# Designing a minibinder for HypC, mutation by mutation

The target is the bacterial hydrogenase expression/formation protein HypC.

Target sequence: MCLGVPGKVVEVNEMTALVDFWGVRKPVMLHVVDEPVSPGDYVLVHVGFAIRRIPPEEVENTLAFYEALLRTTEEDLLRAEIRDELRSMEEGP

Starting minibinder: SYLYRLKREFKRKKEEFIRSLFRIFSRWARLNLGVDLSDEDLGFVKKIIKELIKKTKDKENRRKLKQFLRLFNDFMRFFKRVFKIIDEEIANQ

All structures and binding changes described here are computational predictions, not experimental measurements.

## S20M

S20, in the binder's first helix, only grazes HypC's M1 and C2. What happens when it becomes a longer, nonpolar methionine?

The variant is expected to be a weaker binder, so the starting sequence remains the working design. No reliable structure of the complex emerges, though one possibility is that methionine is too large for the space beside the target's N terminus.

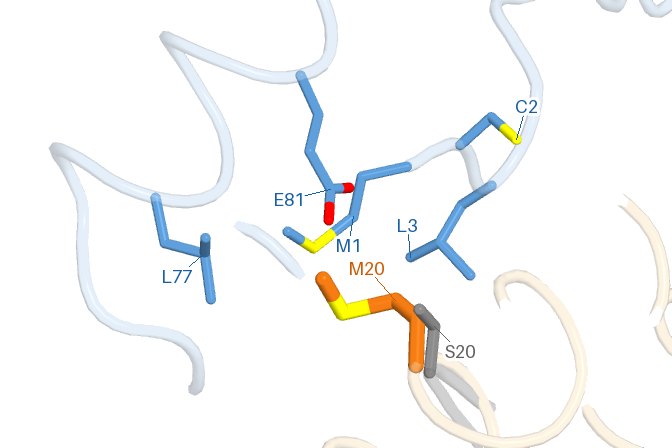
S20M near HypC's M1, C2, L3, L77 and E81, with the old side chain in gray, the new one in orange and target residues in blue. Throughout, dashed lines are the polar contacts of just the one model drawn; the text counts only contacts that most of the models share.

## R27Y

Further along that helix, R27 hydrogen-bonds to the backbone of the target's T72 and rests against T73. How does tyrosine fare here?

The mutation is predicted to be neutral and is not kept. Y27 lies against T72 and T73 without the hydrogen bond, and the binder's W28 now packs against T72 too. The added packing may offset the lost polar contact.

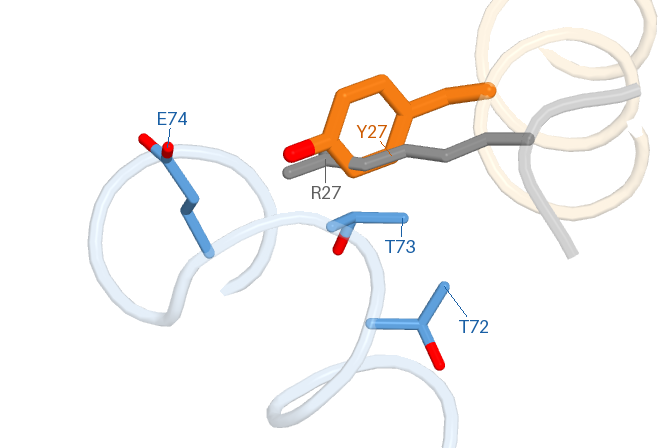
R27Y beside the target's T72, T73 and E74.

## R63M

In the binder's third helix, R63 makes glancing contact with HypC's N61. Does trading it for an uncharged methionine matter?

The modelled interface is about as good as before, and R63 stays. Methionine finds no consistent partner on the target, which suggests that neither side chain contributes much from this peripheral position.

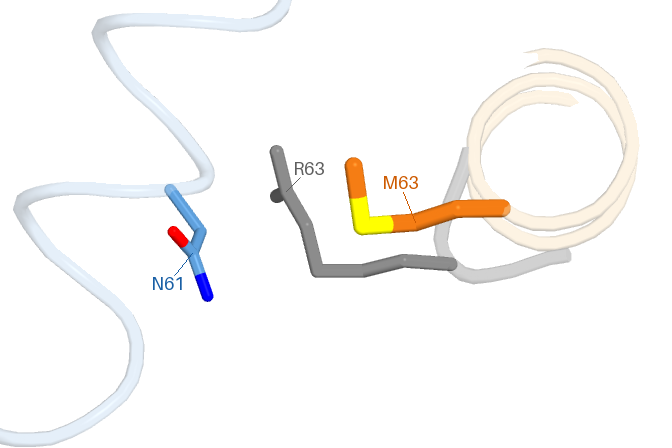
R63M with HypC's N61.

## D74P

The binder's D74, also in the third helix, sits against the target's R52 and forms a salt bridge with it. What does proline do in its place?

It is predicted to destabilize the complex and is dropped. The new arrangement is uncertain, but chemistry offers two likely reasons: proline has no charge to pair with R52, and it lacks the backbone NH that helps hold a helix together.

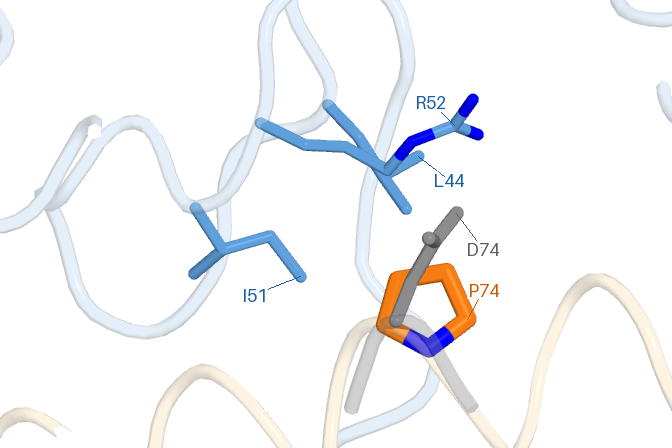
D74P next to L44, I51 and R52 of the target.

## F78V and V82W

On the third helix, F78 nestles among HypC's V32, H46, F49 and I51, while V82, a turn away, just reaches V32. What if F78 shrinks to valine and V82 grows to tryptophan?

The result is a predicted loss, and neither mutation is kept. Valine probably cannot span the surface that the phenyl ring covers, and tryptophan may crowd its neighbors. With both changed together and no trustworthy structure, their effects cannot be separated.

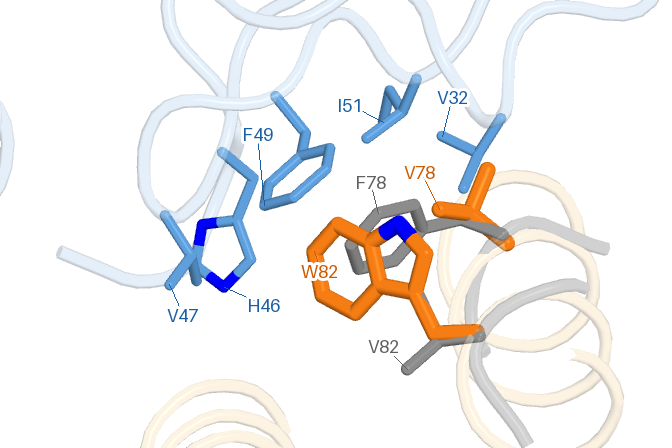
F78V and V82W with the target's V32, H46, V47, F49 and I51.

## F17I

F17, in the first helix, leans on HypC's L3. How does isoleucine, another hydrophobic residue, compare?

The swap is predicted to be deleterious, so F17 remains. The variant cannot be placed on the target with confidence. Hydrophobicity alone seems insufficient here, perhaps because a shorter, branched side chain lacks the reach and flat face of the ring.

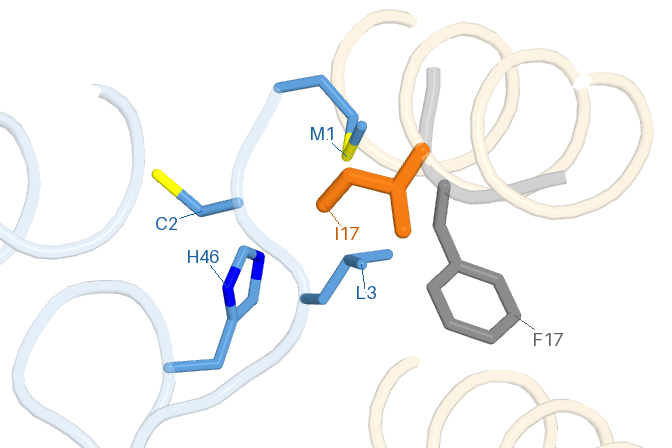
F17I alongside HypC's M1, C2, L3 and H46.

## R70W

The third helix's R70 has mixed surroundings, forming a salt bridge with the target's E58 while lying near its positively charged R52. What comes of substituting tryptophan?

The modelled interface deteriorates, and the working design keeps arginine. Where tryptophan would sit is unresolved. Losing the attraction to E58, or accommodating a bulky ring, may cost more than is saved by removing the repulsion from R52.

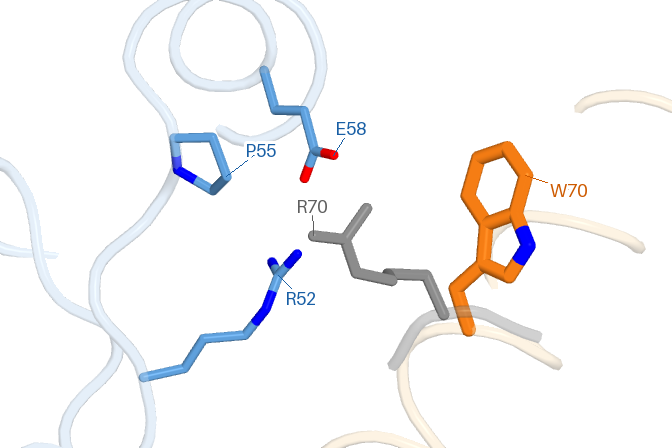
R70W near the target's R52, P55 and E58.

## F75G

F75 extends from the third helix to touch HypC's C2, L3, G4, H46 and I51. What is the effect of glycine, which has no side chain?

This variant is expected to bind more weakly and is set aside. It yields no dependable structure, but glycine leaves no side chain to pack against the target and tends to loosen helices. Either could account for the result.

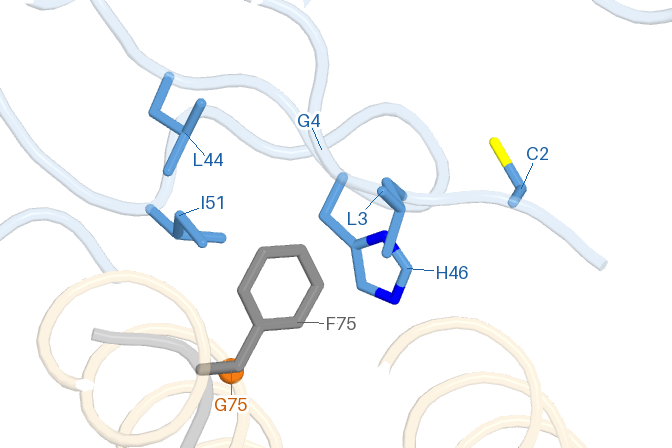
F75G among C2, L3, G4, L44, H46 and I51 of HypC.

## K47D and F75V

The binder's K47, in the second helix, has no lasting contact with HypC, whereas F75 touches the patch around the target's L3, H46 and I51. What happens when K47 becomes aspartate and F75 becomes valine?

Together they are predicted to destabilize the complex, and the working design is unchanged. The geometry is too uncertain to assign a cause. The charge reversal might disturb the binder itself, the smaller side chain might pack poorly in this sequence, or both.

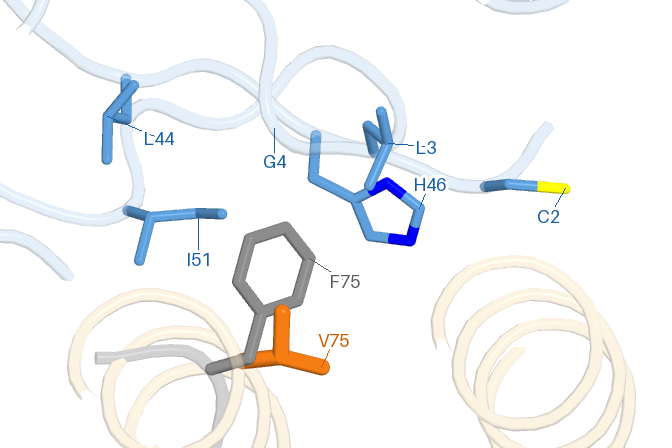
F75V with the target's C2, L3, G4, L44, H46 and I51.

## F79Y

F79, in the third helix, only brushes HypC's H46. Does adding a hydroxyl group, making it tyrosine, change anything?

The mutation is predicted to be beneficial and joins the working design. Y79 both packs against H46 and hydrogen-bonds to it, while elsewhere the binder's R27 gains a salt bridge to the target's E74. Tyrosine probably suits histidine because it offers a ring for packing and a polar partner for a ring nitrogen.

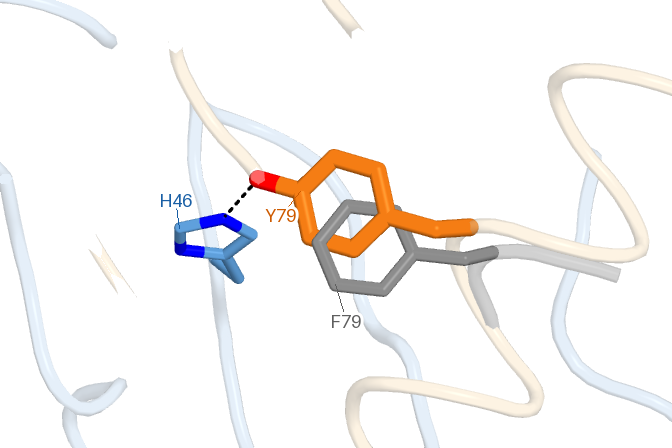
F79Y beside HypC's H46.

## W28F

In the new working design, the first helix's W28 lightly touches the target's T72. What does the smaller ring of phenylalanine do?

Predicted binding is essentially unchanged, and W28 stays. F28 makes no persistent contact with HypC, so the light touch from tryptophan appears to be worth little.

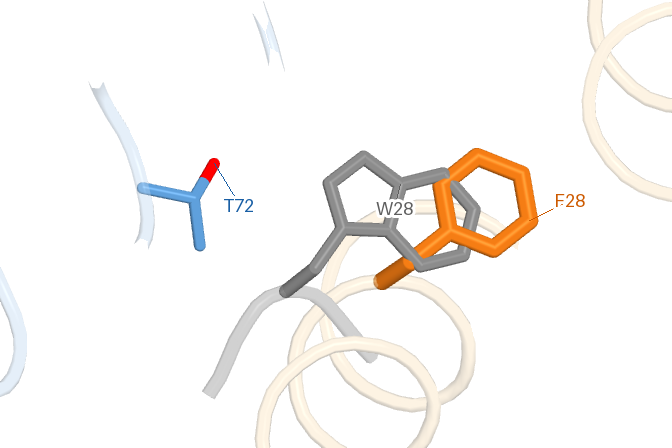
W28F near the target's T72.

## K13A

K13, in the first helix, lies against HypC's V47. How does the design respond when it is trimmed to alanine?

A weaker binder is expected, and the mutation is not carried forward. There is no reliable view of the new contacts. Lysine has a long hydrocarbon stem beneath its charged tip, however, and that stem may cover V47 in a way alanine cannot.

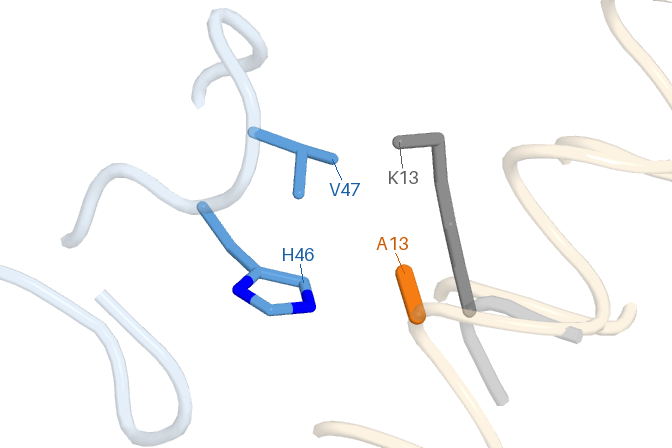
K13A with H46 and V47 of HypC.

## F75V

With Y79 in the binder, F75 contacts the target's L3, G4, H46 and I51. What does valine at position 75 do as the only mutation?

It brings a large predicted gain and enters the working design. V75 packs only against H46, and the binder's F17 now reaches that histidine too. These contacts do not fully explain the size of the effect, but a smaller side chain may let the binder settle around H46 while retaining packing that glycine cannot supply.

The same mutation is part of a predicted loss when paired with K47D in a binder lacking Y79. Either difference could be responsible, which shows why a paired result is no verdict on a single mutation.

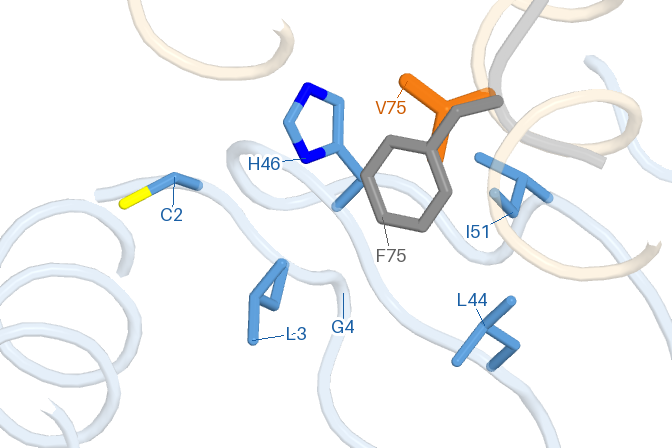
F75V amid HypC's C2, L3, G4, L44, H46 and I51.

## R81E

R81, in the third helix, forms a salt bridge with the target's D34 and a hydrogen bond to the backbone of V32. What follows from reversing its charge with glutamate?

The modelled interface deteriorates sharply, and the variant is discarded. No well-defined complex is predicted. Glutamate would be expected to repel D34 and cannot donate a hydrogen bond to a backbone carbonyl, so it probably forfeits both interactions.

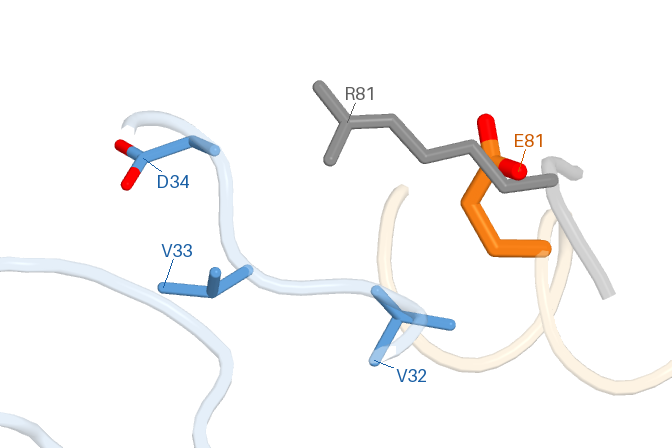
R81E next to the target's V32, V33 and D34.

## Q67L

The third helix's Q67 hydrogen-bonds to the backbone of HypC's N61 and rests on F65. How does leucine, similar in size but nonpolar, perform?

It is predicted to be neutral, so Q67 is retained. L67 keeps the contact with F65 and loses the hydrogen bond. That bond may contribute little, or a more hydrophobic contact with the ring may compensate for it.

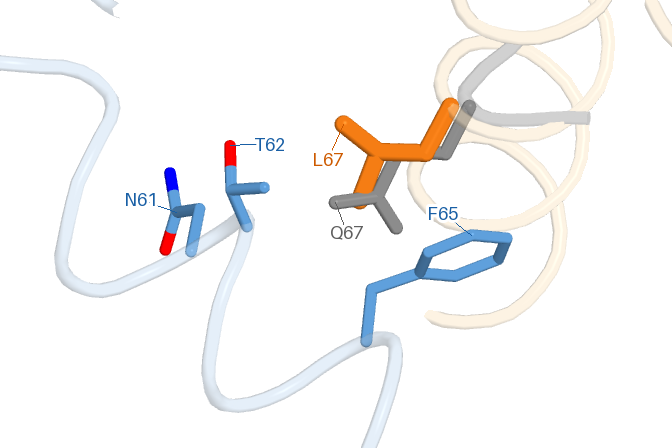
Q67L with HypC's N61, T62 and F65.

## K64F and R81K

These positions lie far apart on the third helix. K64 skims the target's F65 and A68, while R81 engages D34 and the backbone of V32. What if K64 becomes phenylalanine and R81 becomes lysine?

The pair is predicted to stabilize the complex, and both mutations are carried forward. F64 packs against F65 and A68, K81 preserves the salt bridge and hydrogen bond, and the binder's E16 gains contact with HypC's M1. The new hydrophobic packing at position 64 is a plausible source of the gain, although this variant does not isolate it.

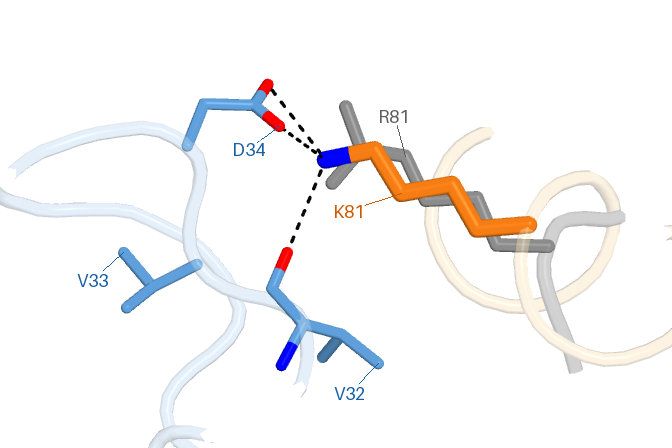
R81K beside V32, V33 and D34 of the target.

## R27N and K81R

In the first helix, R27 now lies against HypC's E74 and forms a salt bridge with it. In the third, K81 holds the target's D34 and V32 backbone. What happens with asparagine at 27 and arginine back at 81?

There is no clear predicted gain or loss, and the working design stands. N27 only grazes the target's T73 and E74, while R81 keeps lysine's polar interactions and adds packing on V32. Position 27 may be tolerant and either positive residue adequate at 81, though opposing effects could also be cancelling.

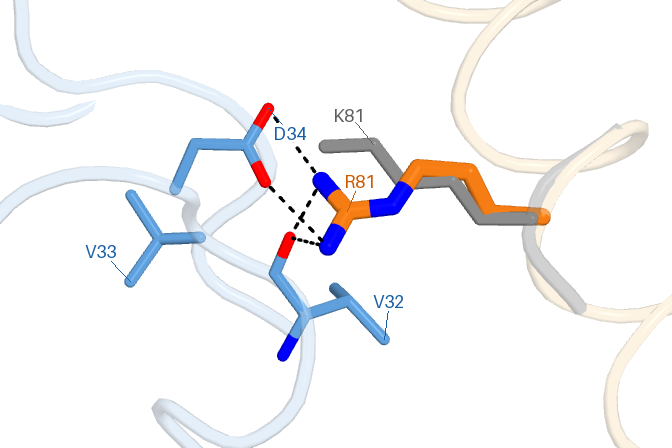
K81R with HypC's V32, V33 and D34.

## W28F, revisited

The binder's W28 now sits at the fringe of the target's L69 and T72. Does phenylalanine behave differently at this first-helix site in the current working design?

Again the mutation is predicted to be neutral and is left out. F28 has no regular partner on HypC, and contacts lapse between binder I24 and target L77 and between binder L71 and target L3. Why those losses carry no evident cost is unclear from the contacts.

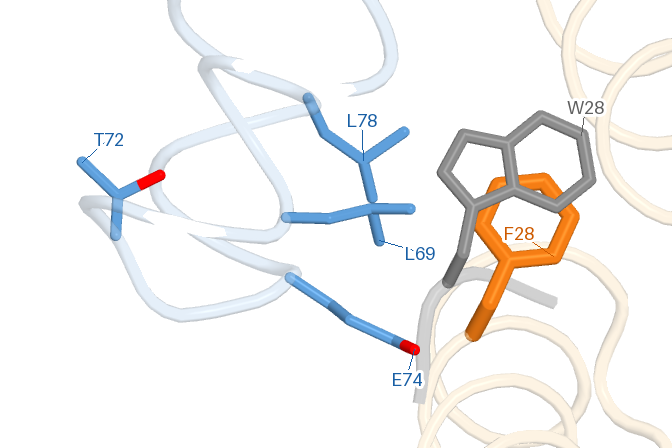
W28F near the target's L69, T72, E74 and L78.

## F17H

The first helix's F17 now packs against both L3 and H46 of HypC. What does histidine, a smaller and more polar ring, do here?

The variant is expected to be a much weaker binder and is rejected. H17 hydrogen-bonds to H46 and touches the target's M1, C2 and H46, but leaves L3. The binder's K13, E16 and D74 also lose their packing on HypC's V47, M1 and L44, respectively.

A new hydrogen bond apparently cannot make up for so much lost packing. Taken with F17I, this suggests that position 17 needs a side chain that is both aromatic and nonpolar.

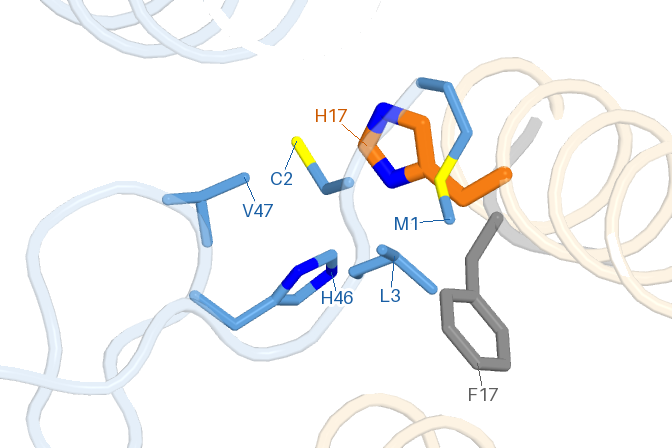
F17H among HypC's M1, C2, L3, H46 and V47.

## The final design

The best design overall carries K64F, F75V, F79Y and R81K, all in the third helix. It is expected to be a much stronger binder than the starting sequence, and its interface is modelled with confidence.

Final minibinder: SYLYRLKREFKRKKEEFIRSLFRIFSRWARLNLGVDLSDEDLGFVKKIIKELIKKTKDKENRRFLKQFLRLFNDVMRFYKKVFKIIDEEIANQ

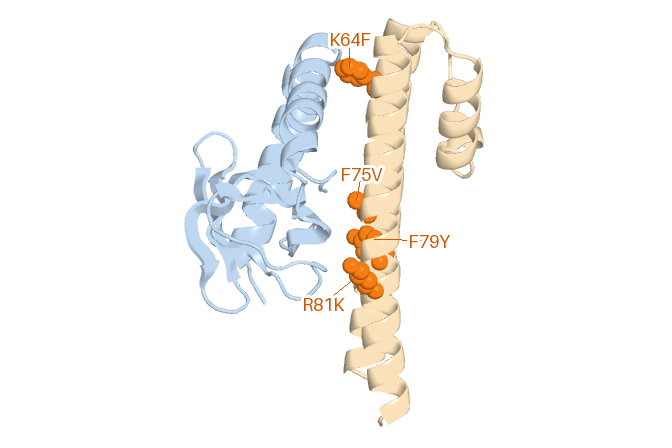
The whole final complex, with HypC in pale blue, the binder in pale orange and side chains that differ from the start as orange spheres.

## What HypC wants from a binder

The predictions favor a well-fitted, largely hydrophobic cluster around the target's L3 and H46. On the binder, that means phenylalanine at 17 to touch both, a compact valine at 75, and tyrosine at 79 to hydrogen-bond with H46. F78 spreads over the neighboring surface, and a long side chain at 13 covers HypC's V47. The binder's F64 and F68 extend the packing to the target helix bearing F65, A68 and L69, although the individual contributions of F64, F68 and F78 are not isolated.

Around that core, the predictions favor complementary charges: binder R70 with target E58, binder D74 with target R52, and lysine or arginine at 81 with target D34. Binder positions 27, 28, 63 and 67 tolerate the substitutions tried.

The mutations most strongly disfavored put a negative charge at 81 or a polar ring at 17. The predictions also argue against isoleucine at 17, alanine at 13, methionine at 20, tryptophan at 70, and helix-disrupting proline at 74 or glycine at 75. Near the target's H46, they appear to reward how well the side chains fit together more than how much any one of them touches.